# Mutating a nanobody against a cyanobacterial anti-anti-sigma factor

A phenylalanine on one helix is the most distinctive residue of the site considered here, on the anti-anti-sigma regulatory factor of *Cyanobium gracile*. Around it lie methionines, valines and threonines, interspersed with polar and charged side chains. The binder is a 121-residue nanobody. All structures and binding outcomes below come from computed models of the complex, not from measurement.

Target sequence: MIHPSGILDEVSGRALLGEVCQALSAGEERVVIACEGITFMDSNGFSALVRCLKKVREAGHRLSLQSPGPQMKMVLEMTGTDKIFEVV

Starting nanobody: EVQLVESGGGTVQPGGSLRLSCEVSGTISSILAMGWDRQAPGKQRELVATINIVGITNYADSVKGRFAISRDKDKNTVYLEMNNLKPEDTAVYYCDVREFFFRSNKKYRSWGQGTQVTVSS

This is the structural model for those sequences.
Amino acid sequence: MIHPSGILDEVSGRALLGEVCQALSAGEERVVIACEGITFMDSNGFSALVRCLKKVREAGHRLSLQSPGPQMKMVLEMTGTDKIFEVV
Amino acid sequence: EVQLVESGGGTVQPGGSLRLSCEVSGTISSILAMGWDRQAPGKQRELVATINIVGITNYADSVKGRFAISRDKDKNTVYLEMNNLKPEDTAVYYCDVREFFFRSNKKYRSWGQGTQVTVSS
Repeated sequence: MIHPSGILDEVSGRALLGEVCQALSAGEERVVIACEGITFMDSNGFSALVRCLKKVREAGHRLSLQSPGPQMKMVLEMTGTDKIFEVV
Repeated sequence: EVQLVESGGGTVQPGGSLRLSCEVSGTISSILAMGWDRQAPGKQRELVATINIVGITNYADSVKGRFAISRDKDKNTVYLEMNNLKPEDTAVYYCDVREFFFRSNKKYRSWGQGTQVTVSS
């Protein structure tokens, strides 16, 4: 389970993608991002999150978001991606 | 703020095709998604199609497989390719822009003035 914290932006988004790729290289079939520590997500952070989803799906695996906050949920809704991401 | 200019509407026969365009100008860095709504006479405005900043699209069930939304990033223009048009597609089509200002945590939704699409035999 991956625990990003604070602002999900361009820099932290690249770090998150790196952690996802590491989990996939380690053979994880279900990648979970614990979102309760994310206080804010900007457009670059959102783009990184979509890249994470694409990477996991390309490996034939599942990505889940755990406990996304209100601001994160709003970004997912406004971009029309709230139904694409599995929320647990 | 953004300015929206729609074009491409008109009258076609059933089975025909049209391409709608929406040129978006002004401060565009806040845009998360763009798209098209439509409103037929006596009906509520409904979402037709959206495309977000990463290229993910969504369509109303009534237009899936017939309409295609796309974006030209160089001109910041969004298009709606409408194929196999039916009389029920007759409506005013509005360009739709969804903005989110991350630092102020404020969201806005803007529509253009609309372009008429008429499908008649």

Numbering is sequential along each chain and follows no antibody scheme. Mutations always belong to the binder. Each design is compared with the parent sequence, meaning the best one so far.

## Asn52Asp + Glu99Arg + Phe102Tyr

In CDR2, Asn52 hydrogen-bonds to the backbone of target Thr79. In CDR3, Glu99 grazes target Met78, and Phe102 covers the target from Phe40 to Ser43. Carrying these mutations, the binder is predicted to be impaired relative to the starting sequence. No reliable complex emerges, so the contacts cannot identify a cause.

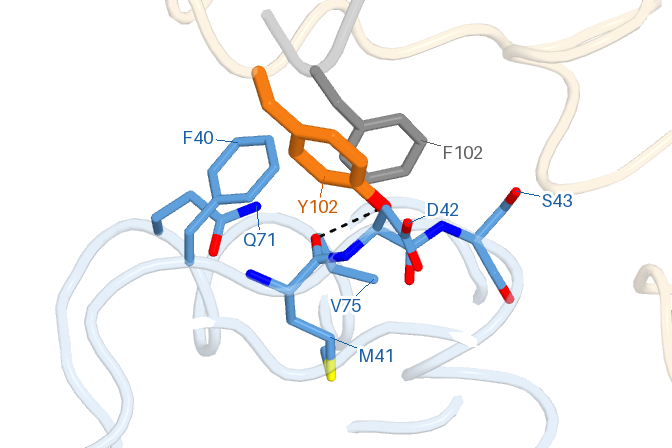
Phe102Tyr near target Phe40, Met41, Asp42 and Ser43, with the old side chain gray, the new one orange and target residues blue. The close-ups each come from a single predicted structure, whose polar contacts are dashed; the text goes by what most predictions agree on, which may be fewer bonds.

## Val54Glu + Glu99Gln

Val54 in CDR2 rests on target Phe46, Ser47 and Val50, while Glu99 only brushes Met78. The predicted outcome for engagement of the target is a large improvement, and both mutations are carried forward. Glu54 keeps the valine's contacts and adds a hydrogen bond to Ser47, while Gln99 stays marginal. Binder Arg98 gains a hydrogen bond to the backbone of target Met78. Glutamate plausibly suits this helix by combining a methylene stem for packing with a polar tip, although neither mutation is tested alone.

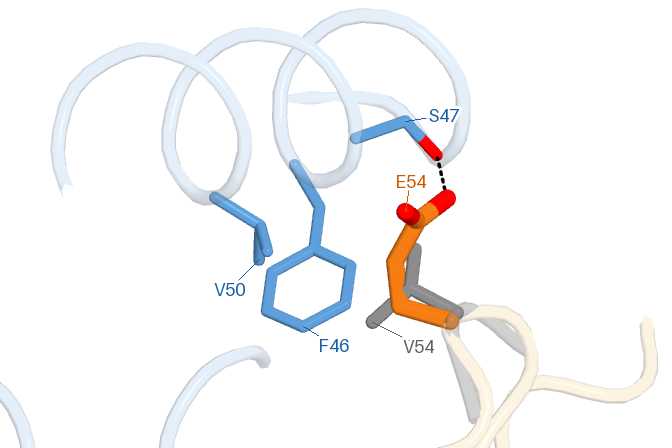
Val54Glu beside target Phe46, Ser47 and Val50.

## Leu32Ile + Asn52Thr + Asn58Ser

Leu32 in CDR1 touches target Ser43, Met78 and Thr79. Asn52 lies against target Phe46 and bonds to the Thr79 backbone, and Asn58 bonds to the Gly80 backbone. This variant is expected to bind the target worse. Ile32 retains only Thr79, while Thr52 and Ser58 make glancing contacts. The loss of both hydrogen bonds without compensating packing probably outweighs a new salt bridge from binder Glu54 to target Arg51.

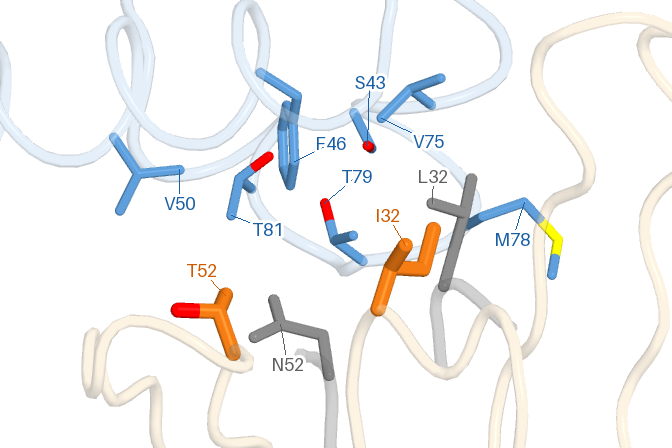
Leu32Ile + Asn52Thr among target Phe46, Met78, Thr79 and Thr81.

## Ser30Gly + Asn52Leu + Asn58Asp

Ser30 in CDR1 has no stable partner, whereas Asn52 and Asn58 bond to the target backbone at Thr79 and Gly80. In models of the complex, the variant binds more favorably and becomes the parent sequence. Gly30 remains out of contact, Leu52 packs against target Thr81, and Asp58 against Ile84. Binder Leu32 also reaches target Phe46. The asparagine hydrogen bonds thus appear dispensable when packing replaces them, though the credit belongs to the set.

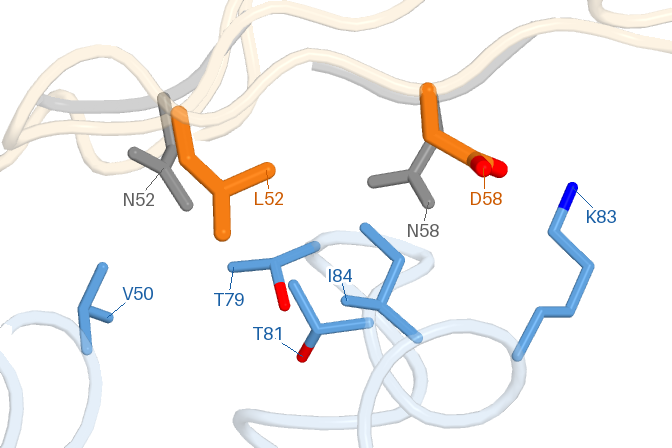
Asn52Leu + Asn58Asp near target Thr79, Thr81 and Ile84, with the old binder superposed on the new pose.

## Ile56Leu + Arg103Gly

Ile56 in CDR2 lies on target Val50, Leu53 and Lys54, while Arg103 in CDR3 has no lasting contact. The prediction is that this pair reduces binding. Leu56 keeps the same partners and Gly103 has none, but binder Phe100, Phe102 and Asn105 all lose contact with target Gln71. Since these losses fall in CDR3, the glycine may be loosening that loop.

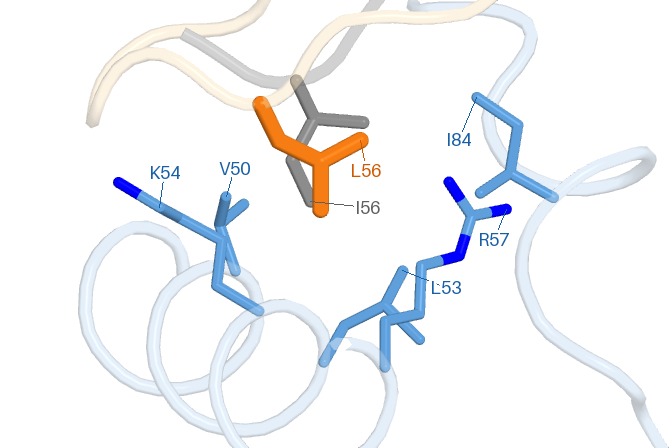
Ile56Leu against target Val50, Leu53 and Lys54.

## Ile53Thr + Phe100Pro + Tyr108Phe

Ile53 in CDR2 sits on target Phe46 and Ser47. In CDR3, Phe100 spans target Gln71, Met74, Val75 and Met78, and Tyr108 skims Met78. When these mutations enter the parent sequence, predicted binding declines sharply. The pose shifts, Thr53 disengages and Pro100 merely grazes target Ser43. Phe108 gains Met78 and Thr79, apparently too little to replace the hydrophobic packing lost on both helices.

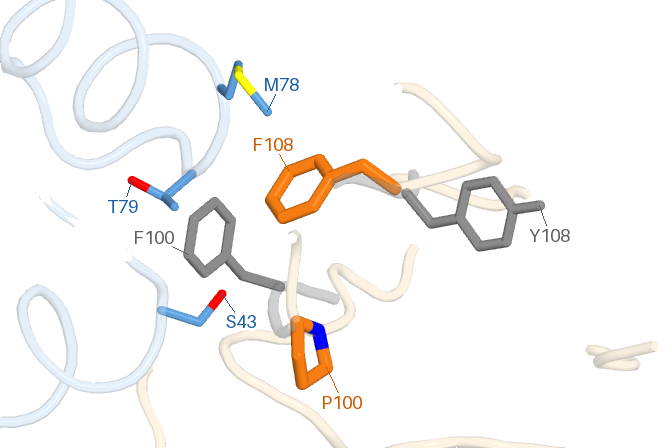
Phe100Pro + Tyr108Phe near target Ser43, Met78 and Thr79, with the old binder superposed on the new pose.

## Glu54Asp + Asp58Asn + Gln99Glu

Glu54 now packs along target Ser47, Val50 and Arg51, with a hydrogen bond to Ser47, a salt bridge to Arg51 and a backbone hydrogen bond to target Lys54. Asp58 touches target Ile84, and Gln99 brushes Met78. With these mutations, the binder is predicted to be greatly impaired. Asp54 keeps the Ser47 bond and the salt bridge but loses some packing and the Lys54 bond, while the other two positions keep their partners. Side-chain length may therefore matter alongside charge, although restoring Glu99 could also contribute.

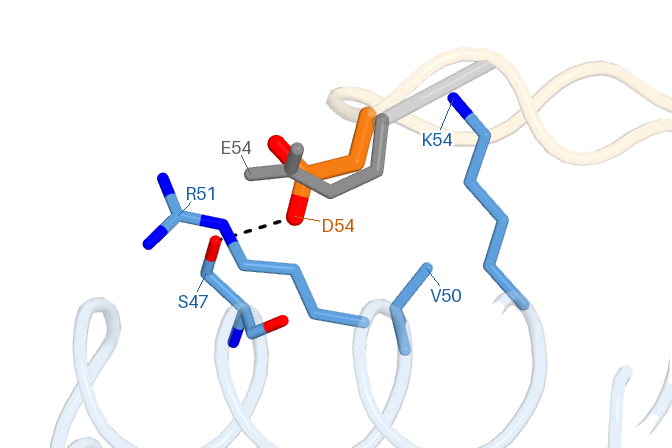
Glu54Asp beside target Ser47, Val50, Arg51 and Lys54.

## Leu32Val + Ala33Asn + Ile53Ser

Leu32 touches target Phe46 and Thr79, its CDR1 neighbor Ala33 touches Thr79, and Ile53 touches Phe46 and Ser47. The computed outcome for target engagement is a large loss. Asn33 gains a hydrogen bond to the Thr79 backbone, but Val32 no longer reaches Phe46 and Ser53 has no steady partner. The shorter side chains probably leave the target's aromatic ring poorly covered.

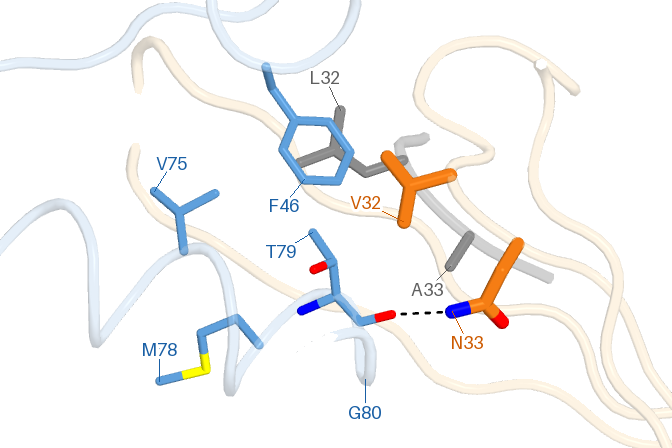
Leu32Val + Ala33Asn near target Phe46, Met78 and Thr79.

## Leu32Asn + Ala33Ser + Asn105Gly

Leu32 and Ala33 both meet target Thr79, the leucine also reaching Phe46, while Asn105 in CDR3 hydrogen-bonds to target Gln71. This variant is expected to bind far worse. The model finds no dependable pose. Polar groups facing a largely nonpolar surface and removal of the Gln71 bond are both possible causes.

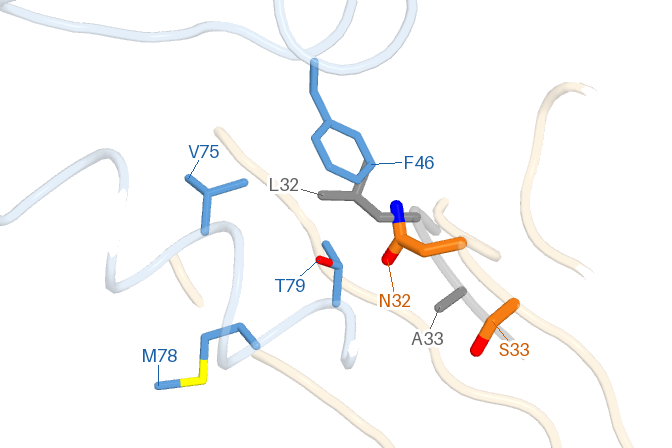
Leu32Asn + Ala33Ser near target Phe46, Met78 and Thr79.

## Leu52Phe + Phe100Val + Phe102Leu

Leu52 contacts target Thr81, and Phe100 covers the helix from Gln71 to Met78. Phe102 packs against target Met41, Asp42, Ser43, Phe46 and Val75, and its backbone bonds to Gln71. In the modelled complex, the variant binds far less favorably than the parent sequence. Its placement is uncertain, leaving no contacts to interpret. All the replacements are hydrophobic, which suggests that shape matters as well.

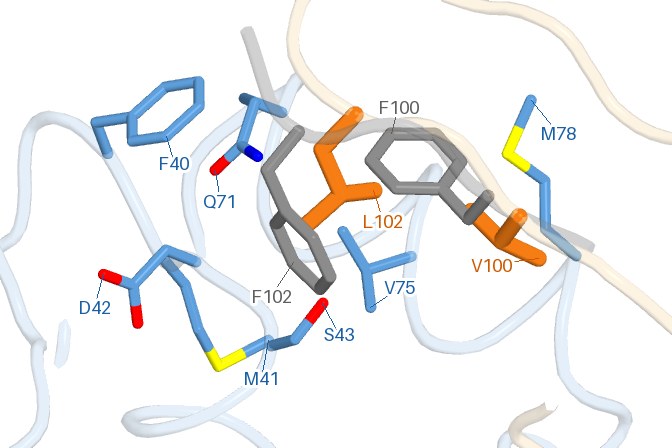
Phe100Val + Phe102Leu near target Met41, Gln71, Val75 and Met78.

## Asp58Ala + Arg98Met + Phe102Tyr

Asp58 lies on target Ile84. Arg98 in CDR3 packs against target Met78 and bonds to the Thr79 backbone, and Phe102 sits between Met41 and Val75. The prediction is a steep reduction in binding. No credible pose results. Methionine cannot donate arginine's hydrogen bond, and tyrosine's hydroxyl may fit poorly, but these effects cannot be separated.

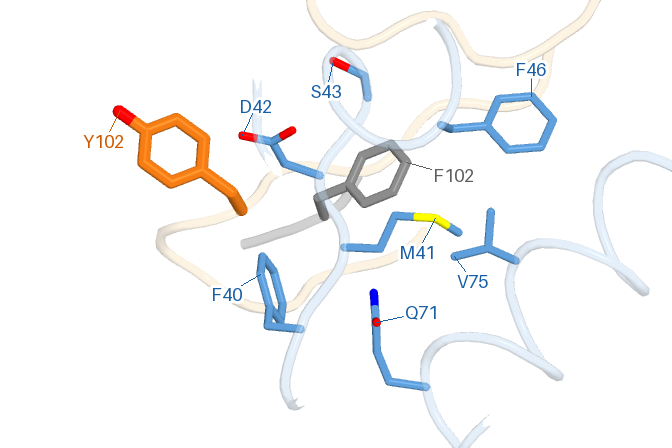
Phe102Tyr among target Met41, Ser43, Phe46 and Val75.

## Ile53Trp + Asn105Ser

Ile53 rests on target Phe46 and Ser47, and Asn105 bonds to Gln71. Once this pair is introduced, predicted binding falls markedly. Neither new residue holds a steady contact, and binder Phe100 also loses target Gln71. Tryptophan may be too bulky to settle against the helix, and serine too short to reach the glutamine.

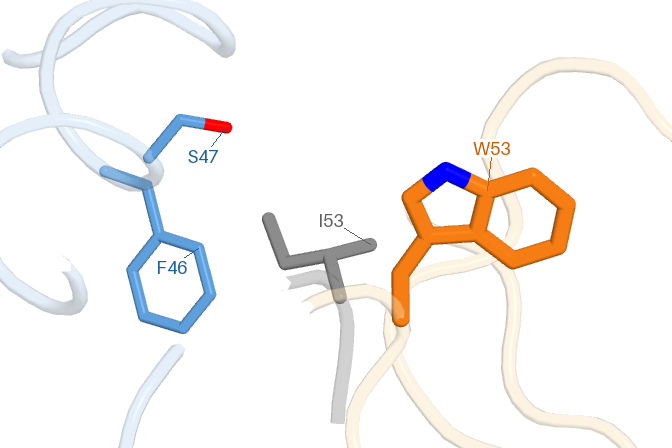
Ile53Trp beside target Phe46 and Ser47.

## Ala33Leu + Ile56Leu + Tyr108Val

Ala33 touches target Thr79, Ile56 lies on Val50, Leu53 and Lys54, and Tyr108 skims Met78. Carrying these mutations, the binder is improved in predicted binding and becomes the parent sequence. Leu33 keeps Thr79, Leu56 makes only light contacts, and Val108 makes no steady ones. The gain may be indirect, since binder Leu52 now packs against target Phe46 and Val50, and Arg98 bonds to the Met78 backbone. Ile56Leu also occurs in an earlier, less favored design, so its effect evidently depends on, or is outweighed by, the accompanying mutations.

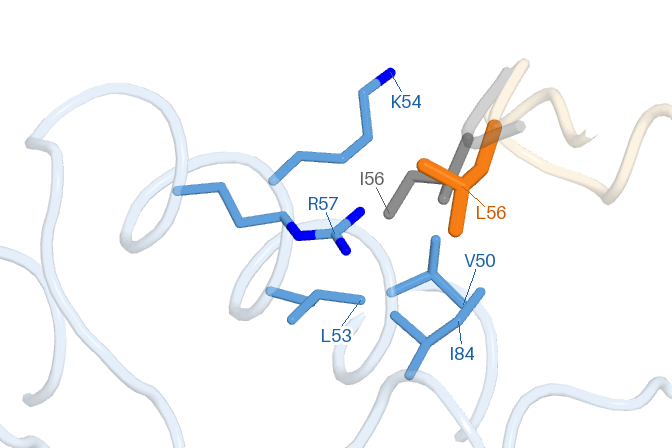
Ile56Leu near target Val50, Leu53, Lys54 and Ile84.

## Leu33Tyr + Leu56Phe + Phe102Tyr

Leu33 contacts target Thr79, Leu56 brushes Val50, Leu53, Lys54 and Ile84, and Phe102 remains between Met41 and Val75. The predicted outcome for engagement is a severe loss. The complex cannot be modelled with confidence. The larger side chains may crowd the interface, and Phe102Tyr has now accompanied an unresolved pose in three different combinations.

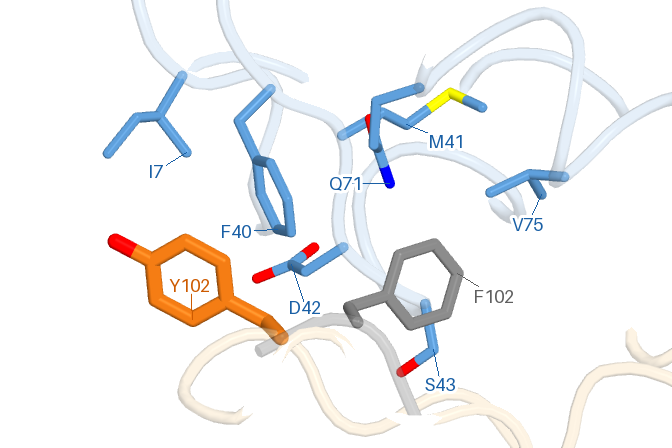
Phe102Tyr near target Phe40, Met41, Ser43 and Val75.

## Phe102Lys + Asn105Asp + Lys107Leu

Phe102 bridges target Met41, Phe46 and Val75. Asn105 bonds to target Gln71 and touches Met74, and Lys107 in CDR3 lies along Met74 and Met78. This variant is expected to bind much worse. Lys102 only grazes target Phe40 and Asp42, Asp105 disengages, and Leu107 keeps just Met78. A flexible, charged chain is probably a poor substitute for a flat ring among nonpolar residues.

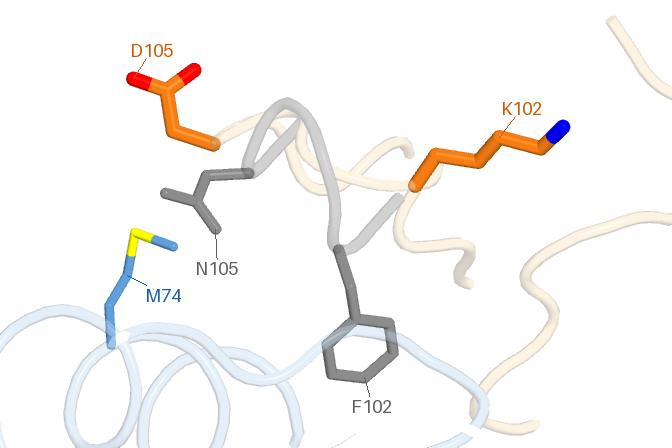
Phe102Lys + Asn105Asp near target Met74, with the old binder superposed on the new pose.

## Leu56Glu + Phe100Met

Leu56 lightly touches target Val50, Leu53, Lys54 and Ile84, while Phe100 packs against Gln71, Met74, Val75 and Met78. In the models, this variant binds much less favorably than the parent sequence. No trustworthy pose is available to explain why. Glutamate would bring charge to a mostly aliphatic patch, and methionine lacks the ring's broad face.

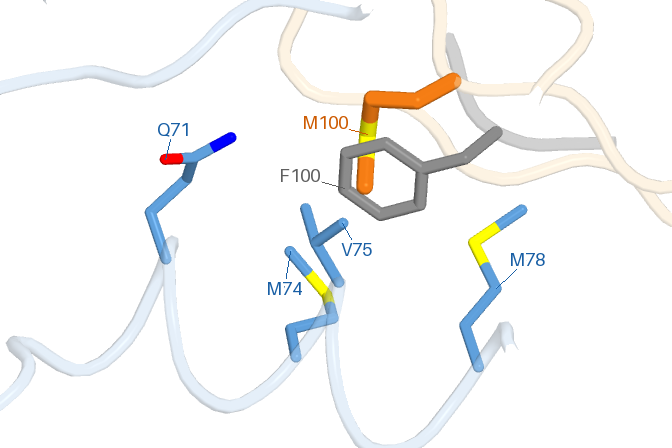
Phe100Met against target Gln71, Met74, Val75 and Met78.

## Leu56Tyr + Phe100Tyr + Asn105Thr

Leu56 sits loosely by target Val50 and Leu53, while Phe100 and Asn105 share Gln71 and Met74. The prediction is that these mutations greatly reduce binding. The binder has no well-defined placement. Burying a hydroxyl at position 100 could be costly, but added bulk at 56 or a lost hydrogen bond at 105 might equally be responsible.

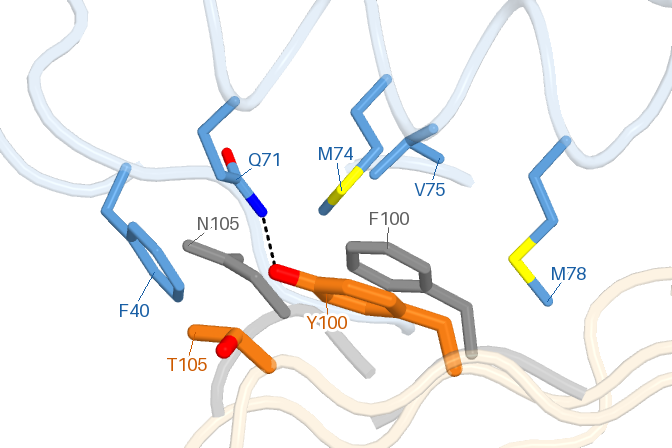
Phe100Tyr + Asn105Thr near target Gln71, Met74, Val75 and Met78.

## Leu32Phe + Leu52Met + Phe100Leu

Leu32 touches target Phe46 and Thr79, Leu52 lies among Phe46, Val50, Thr79 and Thr81, and Phe100 spans Gln71 to Met78. When these mutations are introduced, computed binding declines steeply. Phe32 keeps only Thr79, Met52 only Phe46 and Thr81, and Leu100 only Met78. Each remains hydrophobic yet covers less of the target, which points to poorer shape complementarity.

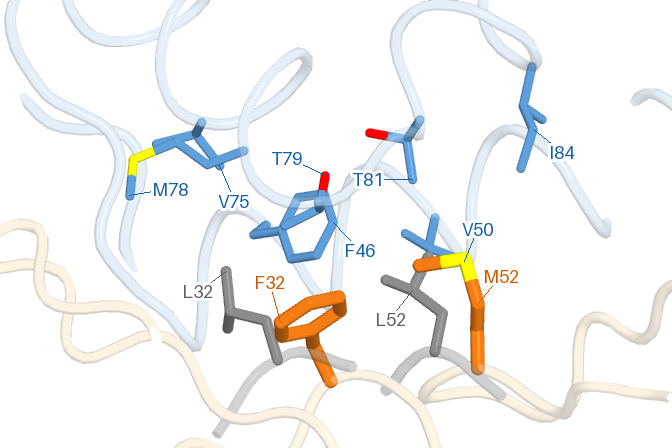
Leu32Phe + Leu52Met among target Phe46, Val50, Thr79 and Thr81.

## The resulting design

The best design overall carries Ser30Gly + Ala33Leu + Asn52Leu + Val54Glu + Ile56Leu + Asn58Asp + Glu99Gln + Tyr108Val. It is predicted to bind far better than the starting nanobody, and its interface is modelled with confidence.

Final nanobody: EVQLVESGGGTVQPGGSLRLSCEVSGTISGILLMGWDRQAPGKQRELVATILIEGLTDYADSVKGRFAISRDKDKNTVYLEMNNLKPEDTAVYYCDVRQFFFRSNKKVRSWGQGTQVTVSS

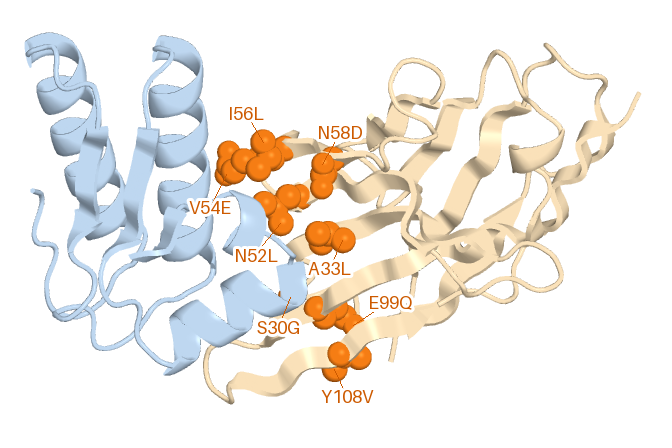
The final complex, with the target pale blue, the binder pale orange and side chains that differ from the start as orange spheres.

## What the target asks of a binder

The predictions favor medium-sized aliphatic side chains around target Phe46 and Thr79, supplied by binder Leu32, Leu33, Leu52 and Ile53. They also favor two phenylalanines in CDR3, with Phe100 over target Met74, Val75 and Met78, and Phe102 between Met41, Phe46 and Val75.

Polar residues complete the modelled interface. Binder position 54 appears to suit glutamate, which is long enough to lie along target Ser47, Val50 and Arg51. Binder Arg98 bonds to the target backbone at Met78, Asn105 bonds to Gln71, and Lys107 lays its aliphatic stem across Met74 and Met78.

Because mutations are always combined, these preferences remain inferences. The predictions argue against shortening binder residue 54, placing small polar or bulky aromatic residues at 32 and 53, adding aromatics at 33, 52 or 56, and giving up Asn105. Most consistently, they disfavor every design that replaces Phe100 or Phe102, even with tyrosine.